User: What are the target and the starting binder?

Model: The target is an Mrp family chromosome partitioning ATPase from Vibrionaceae: MNIPPLNLEVERIYFQVIRNDYKTLAFASTESREGVTSLATAIAQRSLLAGKSTLVVDLNLYHPSLESQGMTTVQSERGLLPNPELVGVAGEHAYFTGIIAPSKRETIMELRRPGSLEAYLEEWHKDYDLVIFDTSPMSRLNANNIPPERVAAAADGTIFVVMAGQTTTAMAAESVKKLNDAGAHILGSVINDKNNPSLKVEILREIGRLKKRLPKLAGKLRKMVLSSHLLSLEI

The starting design is a 76-residue minibinder: MSKVDAFVARFEGDDGSEDYELVLFIDDDIDSEDDLEEAREAAREAADEFISRYPEDADLARFLVEAIVESARRRR

The two are predicted to dock like this:
């Protein structure tokens, strides 16, 4: 999924995240496929359009979300996490600066160490106005994961994303408890409702109802809607 | 002077499969229990609008309002 960075709702979320000079943001979710990466990427691109230096750190080791396009190698004095590099979004020519999910067990274990993420953040903030963490789903226990609640606790604020119909209230409560127990600050929450069709889908559904009465007009409208790039980008 | 921004948002992915419905944020500037209660009422109003459209998600929406309010209170 790719959310346009100029979408008005993305801008509104961005202003809420950035307005009080927040420097580190984590995106967390209970389950996989809750829309965390798409939203995190959209916010990162919106921040860049506003002229803010922005770094996305992929700590979703369950489903790594960023890919390196091999654009730039940047030396790091650290040696445990890779240097920030340009990261391409699949199917687009948009790039942002990111750190790809670590794969070496030694690196993952170091990031679990208390104070490690905070030390990286101190260095990154010398060069970046905003650092965004993408995290593993909170429901997944895995020796190869960095606990999402630990990542969230290192950030200034956490956006908790929940897919209604997939994540129950009980599951969300368990995730919120983990975040609170870790000392994370839940800055905001987004409910993603997979049972709600997009505007394009609703329009196509209404056009389908028209077909019984005005089949020629419905056919033309359907073709126009299916070819419309603006409806795919609209709120 | 609202300390909360709560609204219904819709996003369409490339495949048309995903939509963000309720967005809740509470400002870090909560200075008192009165500010916190004002923020809670505003967030609840936005959640009630969402619930009127999607009553099956009411428990989740109301839980998240309380979770965000509690997080704001803990920051004080």

All structures and binding outcomes here are computed, not measured.

User: Where does the binder sit?

Model: Its second strand pairs with the target's strand at Ser189 and Ile191. Side chains from its first two strands meet the target helix bearing Glu9, Arg12, Ile13 and Gln16. The binder's second helix covers the target's Phe160, Val162 and the helix around Ala173.

User: What does Arg44→Ser do?

Model: Arg44, in the binder's first helix, has no lasting contact with the target. The mutant is predicted to improve binding and becomes the best design so far. Ser44 makes no contact either, but the binder shifts and its Leu24 now rests on the target's Ile191. Any benefit is presumably indirect.

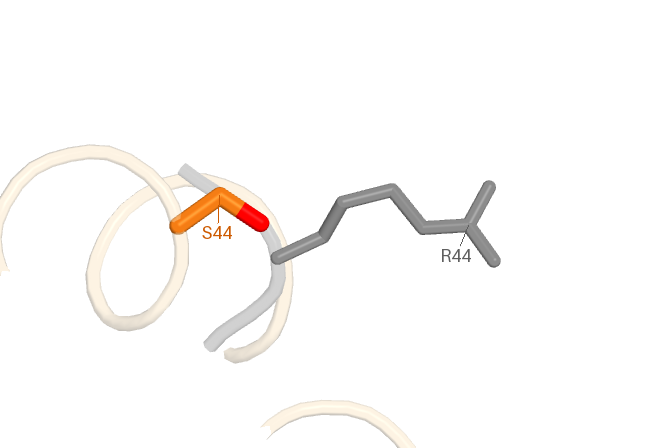
Arg44→Ser, with the old side chain gray and the new one orange; target residues, blue in close-ups, are too distant to appear. These views use one predicted model apiece and draw its polar contacts as dashes; a bond that most other predictions lack is treated as absent in the text.

User: And Val23→Tyr?

Model: Val23, on the binder's second strand, touches the target's Ile13 and Val190. Predicted affinity increases, so tyrosine is carried forward. It keeps those contacts and also reaches the target's Glu9, probably because its ring spans the hydrophobic patch to a polar edge.

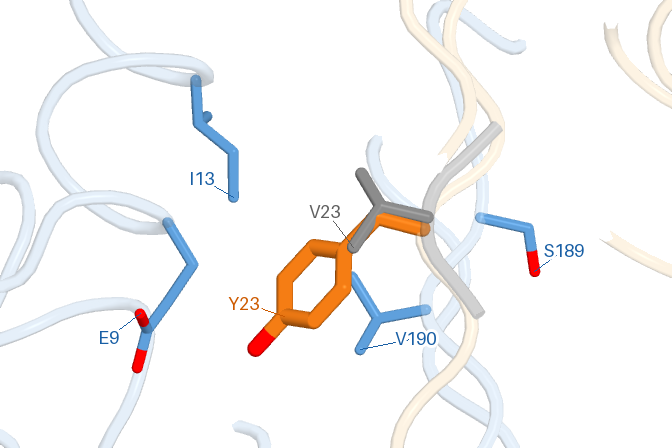
Val23→Tyr with the target's Glu9, Ile13, Ser189 and Val190.

User: What about Phe7→Tyr with Phe25→Trp?

Model: The binder's Phe7, on the first strand, lies against the target's Glu9 and Arg12. Its Phe25, on the second, nestles among the target's Ile13, Gln16, Ile159, Leu187, Gly188 and Val190. The pair is predicted to destabilize the complex and is dropped. Tyr7 keeps its partners. Trp25 hydrogen-bonds to Gln16 and reaches the target's Tyr22, but leaves Ile13, Gly188 and Val190 as the binder shifts. Tryptophan may be too bulky, though neither mutation is tested alone.

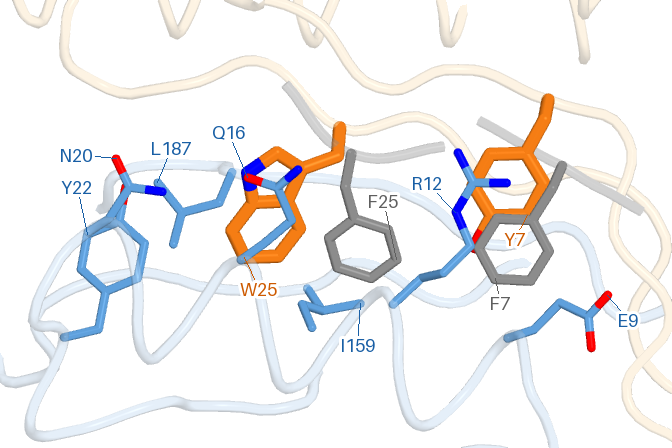
Phe7→Tyr and Phe25→Trp with target residues including Glu9, Arg12, Gln16, Tyr22 and Leu187.

User: How does Phe11→Met fare?

Model: Phe11, on the binder's first strand, touches the target's Glu9. The mutant scores level with the best design so far, so phenylalanine stays. Methionine makes the same contact, suggesting that a ring is optional here.

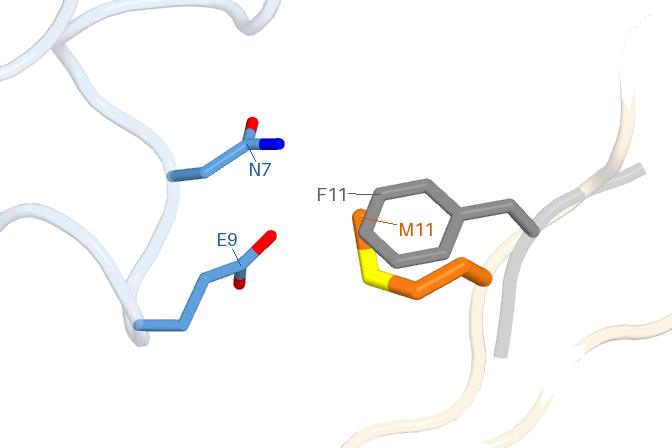
Phe11→Met with the target's Asn7 and Glu9.

User: And Glu21→Ser with Glu56→His?

Model: The binder's Glu21, on the second strand, touches the target's Asn192 and forms a salt bridge with Lys194. Its loop residue Glu56 sits near the target's like-charged Asp193. Predicted affinity barely moves, and neither mutation is kept. Ser21 hydrogen-bonds to Asn192, while His56 makes no lasting contact. Relief from repulsion may offset the lost salt bridge.

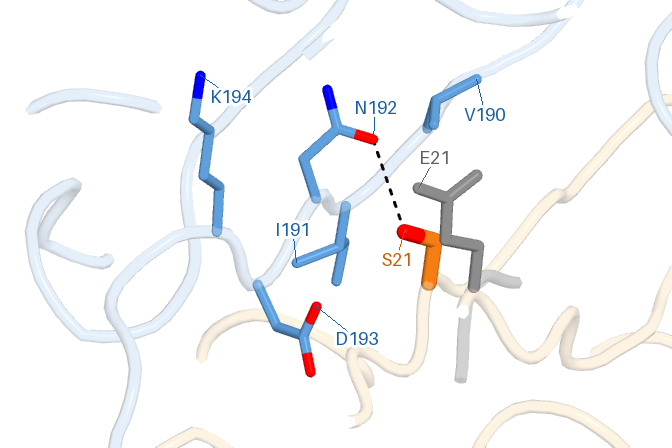
Glu21→Ser with the target's Val190 through Lys194.

User: What happens with Arg53→Tyr and Ser71→Val?

Model: Arg53, in the binder's first helix, does not engage the target. Ser71, in the second, touches the target's Ile186 and hydrogen-bonds to its backbone. Binding is predicted to stay about the same, so both original residues remain. Tyr53 gains a backbone hydrogen bond with the target's Ser198 and meets Lys200, Val201, Leu204 and Leu226. Val71 still touches Ile186 but lacks the hydroxyl for bonding, and nearby binder residues lose contacts. Gains and losses may cancel.

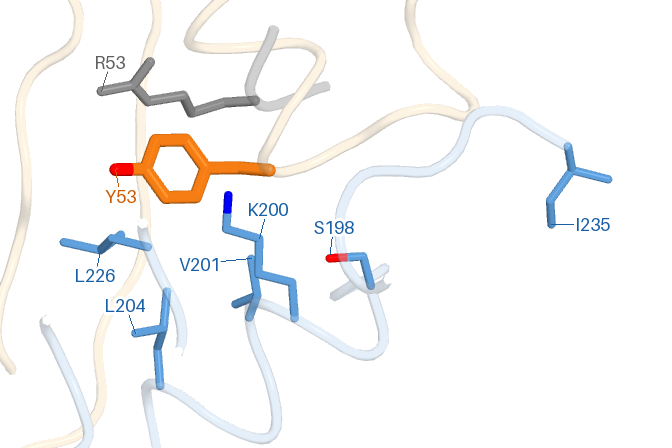
Arg53→Tyr with target residues including Ser198, Lys200, Val201, Leu204 and Leu226.

User: What does Tyr23→Phe do?

Model: The binder's Tyr23 lies across the target's Glu9, Ile13 and Val190. This mutant scores below the best design so far, and tyrosine stays. Phenylalanine touches the same residues, so contacts alone do not explain it. The hydroxyl may suit the charged surroundings of Glu9, although no steady hydrogen bond appears.

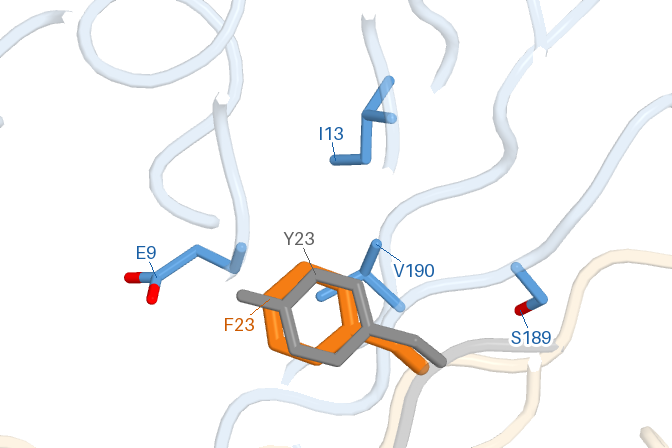
Tyr23→Phe with the target's Glu9, Ile13, Ser189 and Val190.

User: And Arg75→Asn?

Model: Arg75, ending the binder's second helix, leans on the target's His185. Predicted affinity is essentially unchanged, and arginine is retained. Asparagine also touches His185, so this contact seems to need neither length nor positive charge.

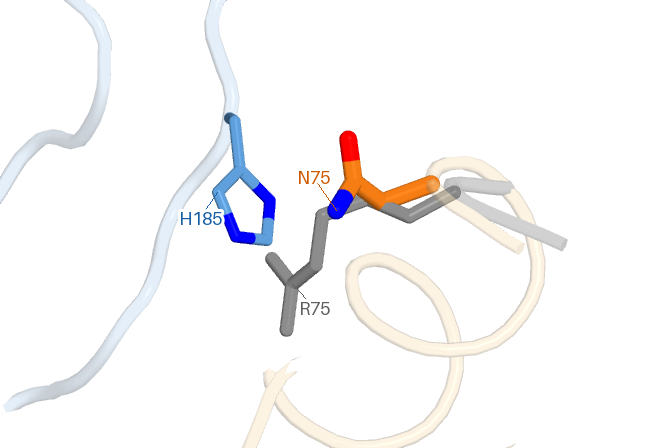
Arg75→Asn with the target's His185, the old binder overlaid on the new pose.

User: What if Tyr23→Phe comes with Ile68→Met?

Model: The binder's Tyr23 covers the target's Glu9, Ile13 and Val190, while its Ile68, in the second helix, rests on the target's Ile186, Gly188 and Ser189. The pair is predicted to impair binding severely and is discarded. Both new side chains keep those partners, but the binder's Ile26 loses its backbone hydrogen bond with the target's Leu187. Since Phe23 alone costs less, methionine probably adds to the damage, perhaps by disturbing the strand pairing.

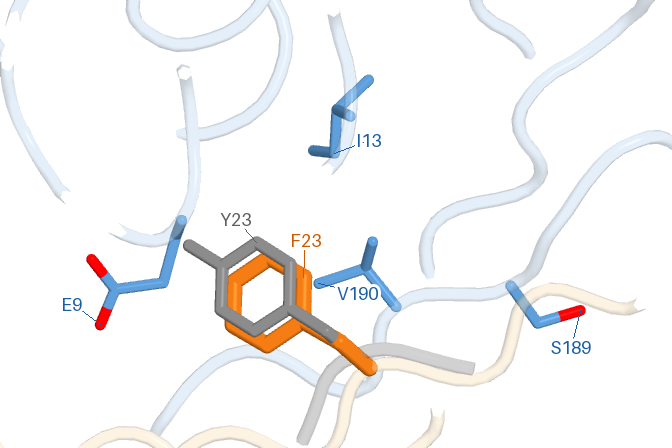
Tyr23→Phe in the double mutant, with the target's Glu9, Ile13, Ser189 and Val190.

User: How about Phe63→Met?

Model: Phe63, in the binder's second helix, covers the target's Thr169, Ala172, Ala173 and Val176. The mutant scores about the same and is not adopted. Methionine reaches only the alanines, while the binder's Asp59 picks up Thr169. This shallow surface appears to accept either hydrophobic side chain.

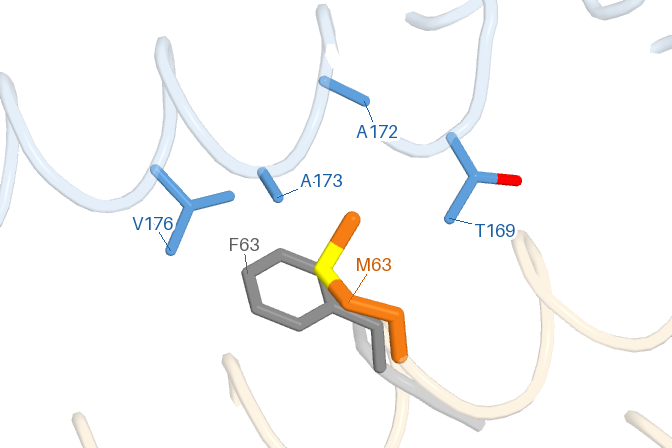
Phe63→Met with the target's Thr169, Ala172, Ala173 and Val176.

User: And Phe25→His?

Model: The binder's Phe25 fills the largely hydrophobic pocket around the target's Ile13, Ile159, Leu187 and Val190. Predicted affinity decreases sharply, so phenylalanine stays. Histidine hydrogen-bonds to the target's Asn20 and the Leu187 backbone, but loses Ile13, Ile159, Gly188 and Val190, and the binder shifts. The polar bonds apparently cannot replace the lost burial.

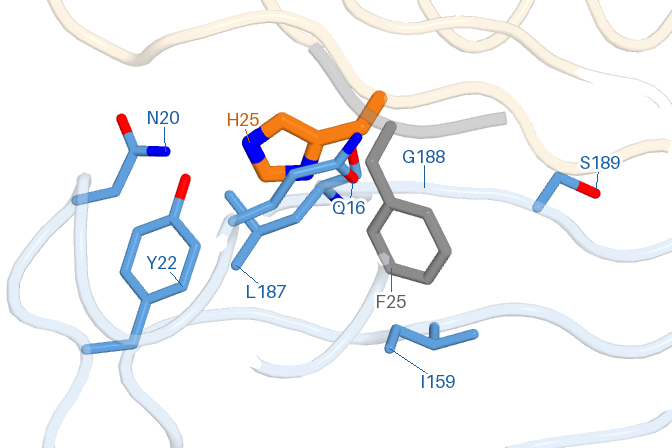
Phe25→His with target residues including Gln16, Asn20, Ile159 and Leu187.

User: What does Asp57→Glu do?

Model: Asp57, in a binder loop, touches the target's Ala164 and sits near its Asp193. No real change in binding is predicted, and aspartate remains. Glutamate keeps Ala164 and hydrogen-bonds to the backbone of the target's Gly165. That bond may be worth little where water competes for it.

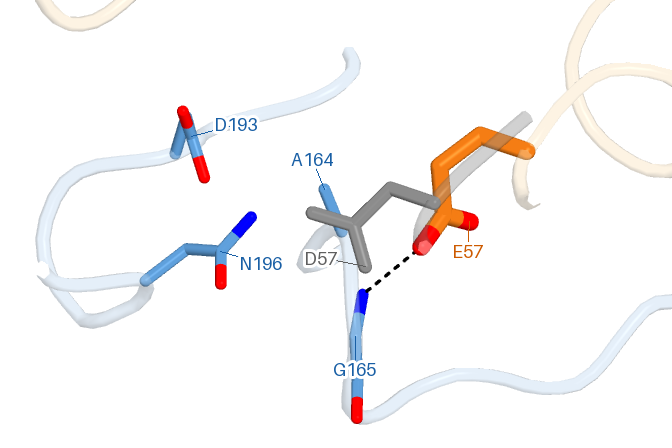
Asp57→Glu with the target's Ala164, Gly165, Asp193 and Asn196.

User: And Arg53→Lys with Tyr54→Glu?

Model: The binder's Arg53 has no steady partner, and its loop neighbor Tyr54 touches the target's Asp193. The mutant scores on a par with the best design so far and is set aside. Neither new residue holds a target contact, suggesting that the tyrosine's contribution is small.

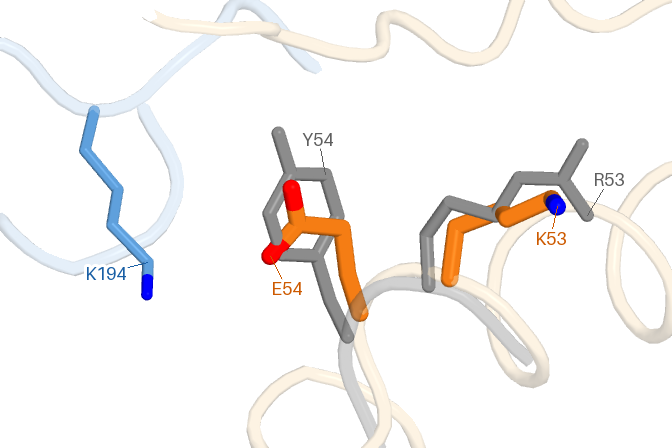
Arg53→Lys and Tyr54→Glu with the target's Lys194, the old binder overlaid on the new pose.

User: What about Met1→Gly with Asp19→Arg?

Model: Neither Met1, at the binder's tip, nor Asp19, on its second strand, has a lasting target contact. Together the mutations are predicted to boost binding, giving a new best design so far. Gly1 touches no target residue, but the binder's Arg19 forms a salt bridge with the target's Asp193. The binder's Asp57 also bonds to the target's Gly165 backbone. Placing a positive charge by Asp193 is the likelier cause, though it is not tested separately.

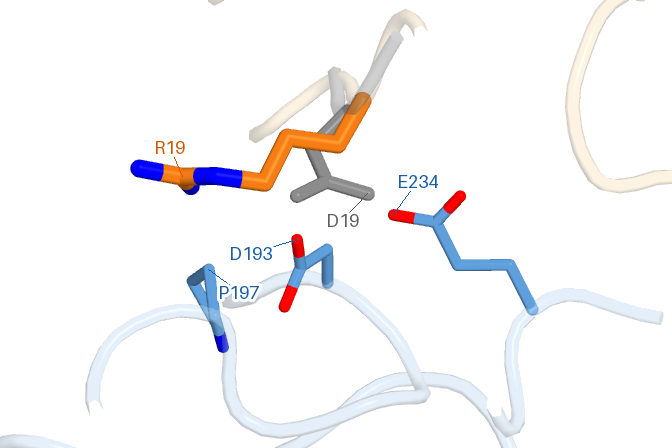
Asp19→Arg with the target's Asp193, Pro197 and Glu234, the old binder overlaid on the new pose.

User: How do Phe7→Ile and Asp29→Tyr fare?

Model: The binder's Phe7 lies on the target's Glu9 and Arg12, and its loop residue Asp29 grazes the target's Asn20. The pair is predicted to diminish binding greatly and is dropped. Ile7 keeps only Arg12, while Tyr29 just brushes the target's Arg19 and Asn20. Losing a flat ring against Arg12 could matter, as could losing an acid near the target's Arg19; the two cannot be separated.

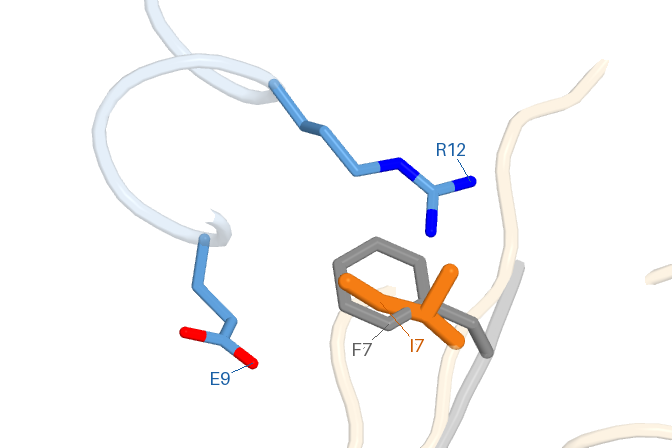
Phe7→Ile with the target's Glu9 and Arg12.

User: And Tyr23→His?

Model: The binder's Tyr23 still spans the target's Glu9, Ile13 and Val190. Predicted affinity holds about steady, and tyrosine is kept. Histidine touches the same residues. Given that valine and phenylalanine score below tyrosine, this position seems to prefer a ring with a polar group.

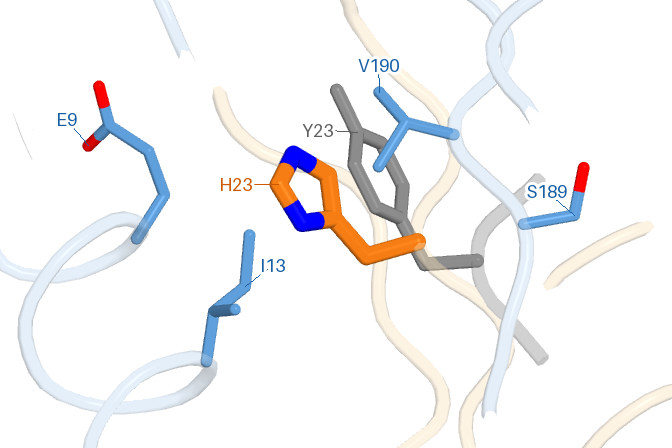
Tyr23→His with the target's Glu9, Ile13, Ser189 and Val190.

User: Which design is best overall?

Model: The one carrying Met1→Gly, Asp19→Arg, Val23→Tyr and Arg44→Ser. It scores far above the start, with a confidently predicted interface.

Its sequence is: GSKVDAFVARFEGDDGSERYELYLFIDDDIDSEDDLEEAREAASEAADEFISRYPEDADLARFLVEAIVESARRRR

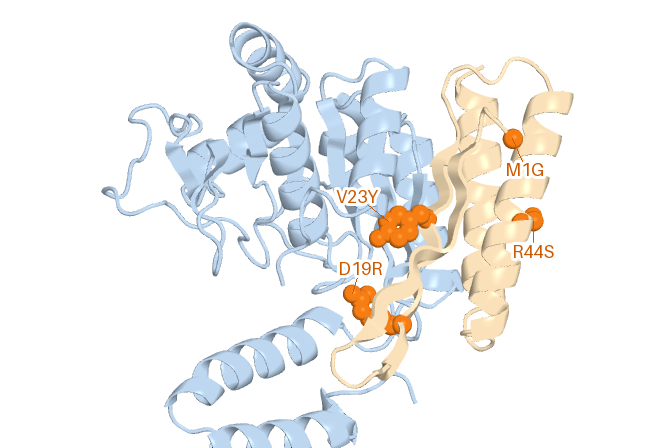
The final complex, target pale blue and binder pale orange, with side chains that differ from the start as orange spheres.

User: So what does this target want from a binder?

Model: The predictions favor a strand whose residues 22, 24 and 26 pair with the backbone of the target's Ile191, Ser189 and Leu187. On that strand, they favor phenylalanine at 25 for the hydrophobic pocket, tyrosine or histidine at 23 beside the target's Glu9, and probably arginine at 19 facing its Asp193.

The binder's second helix supplies hydrophobic cover through Leu60, Phe63, Leu64 and Ile68, with methionine tolerated at 63. Binder positions 11, 53, 54, 57 and 75 accept the alternatives tried, and serine is favored over arginine at 44, away from the interface.

The predictions argue against histidine at 25 and valine or phenylalanine at 23. Tryptophan at 25, methionine at 68, tyrosine or isoleucine at 7 and tyrosine at 29 are also suspect, though each appears only in a double mutant. Extra hydrogen bonds or contacts do not by themselves raise predicted affinity, particularly when they come at the cost of filling the pocket.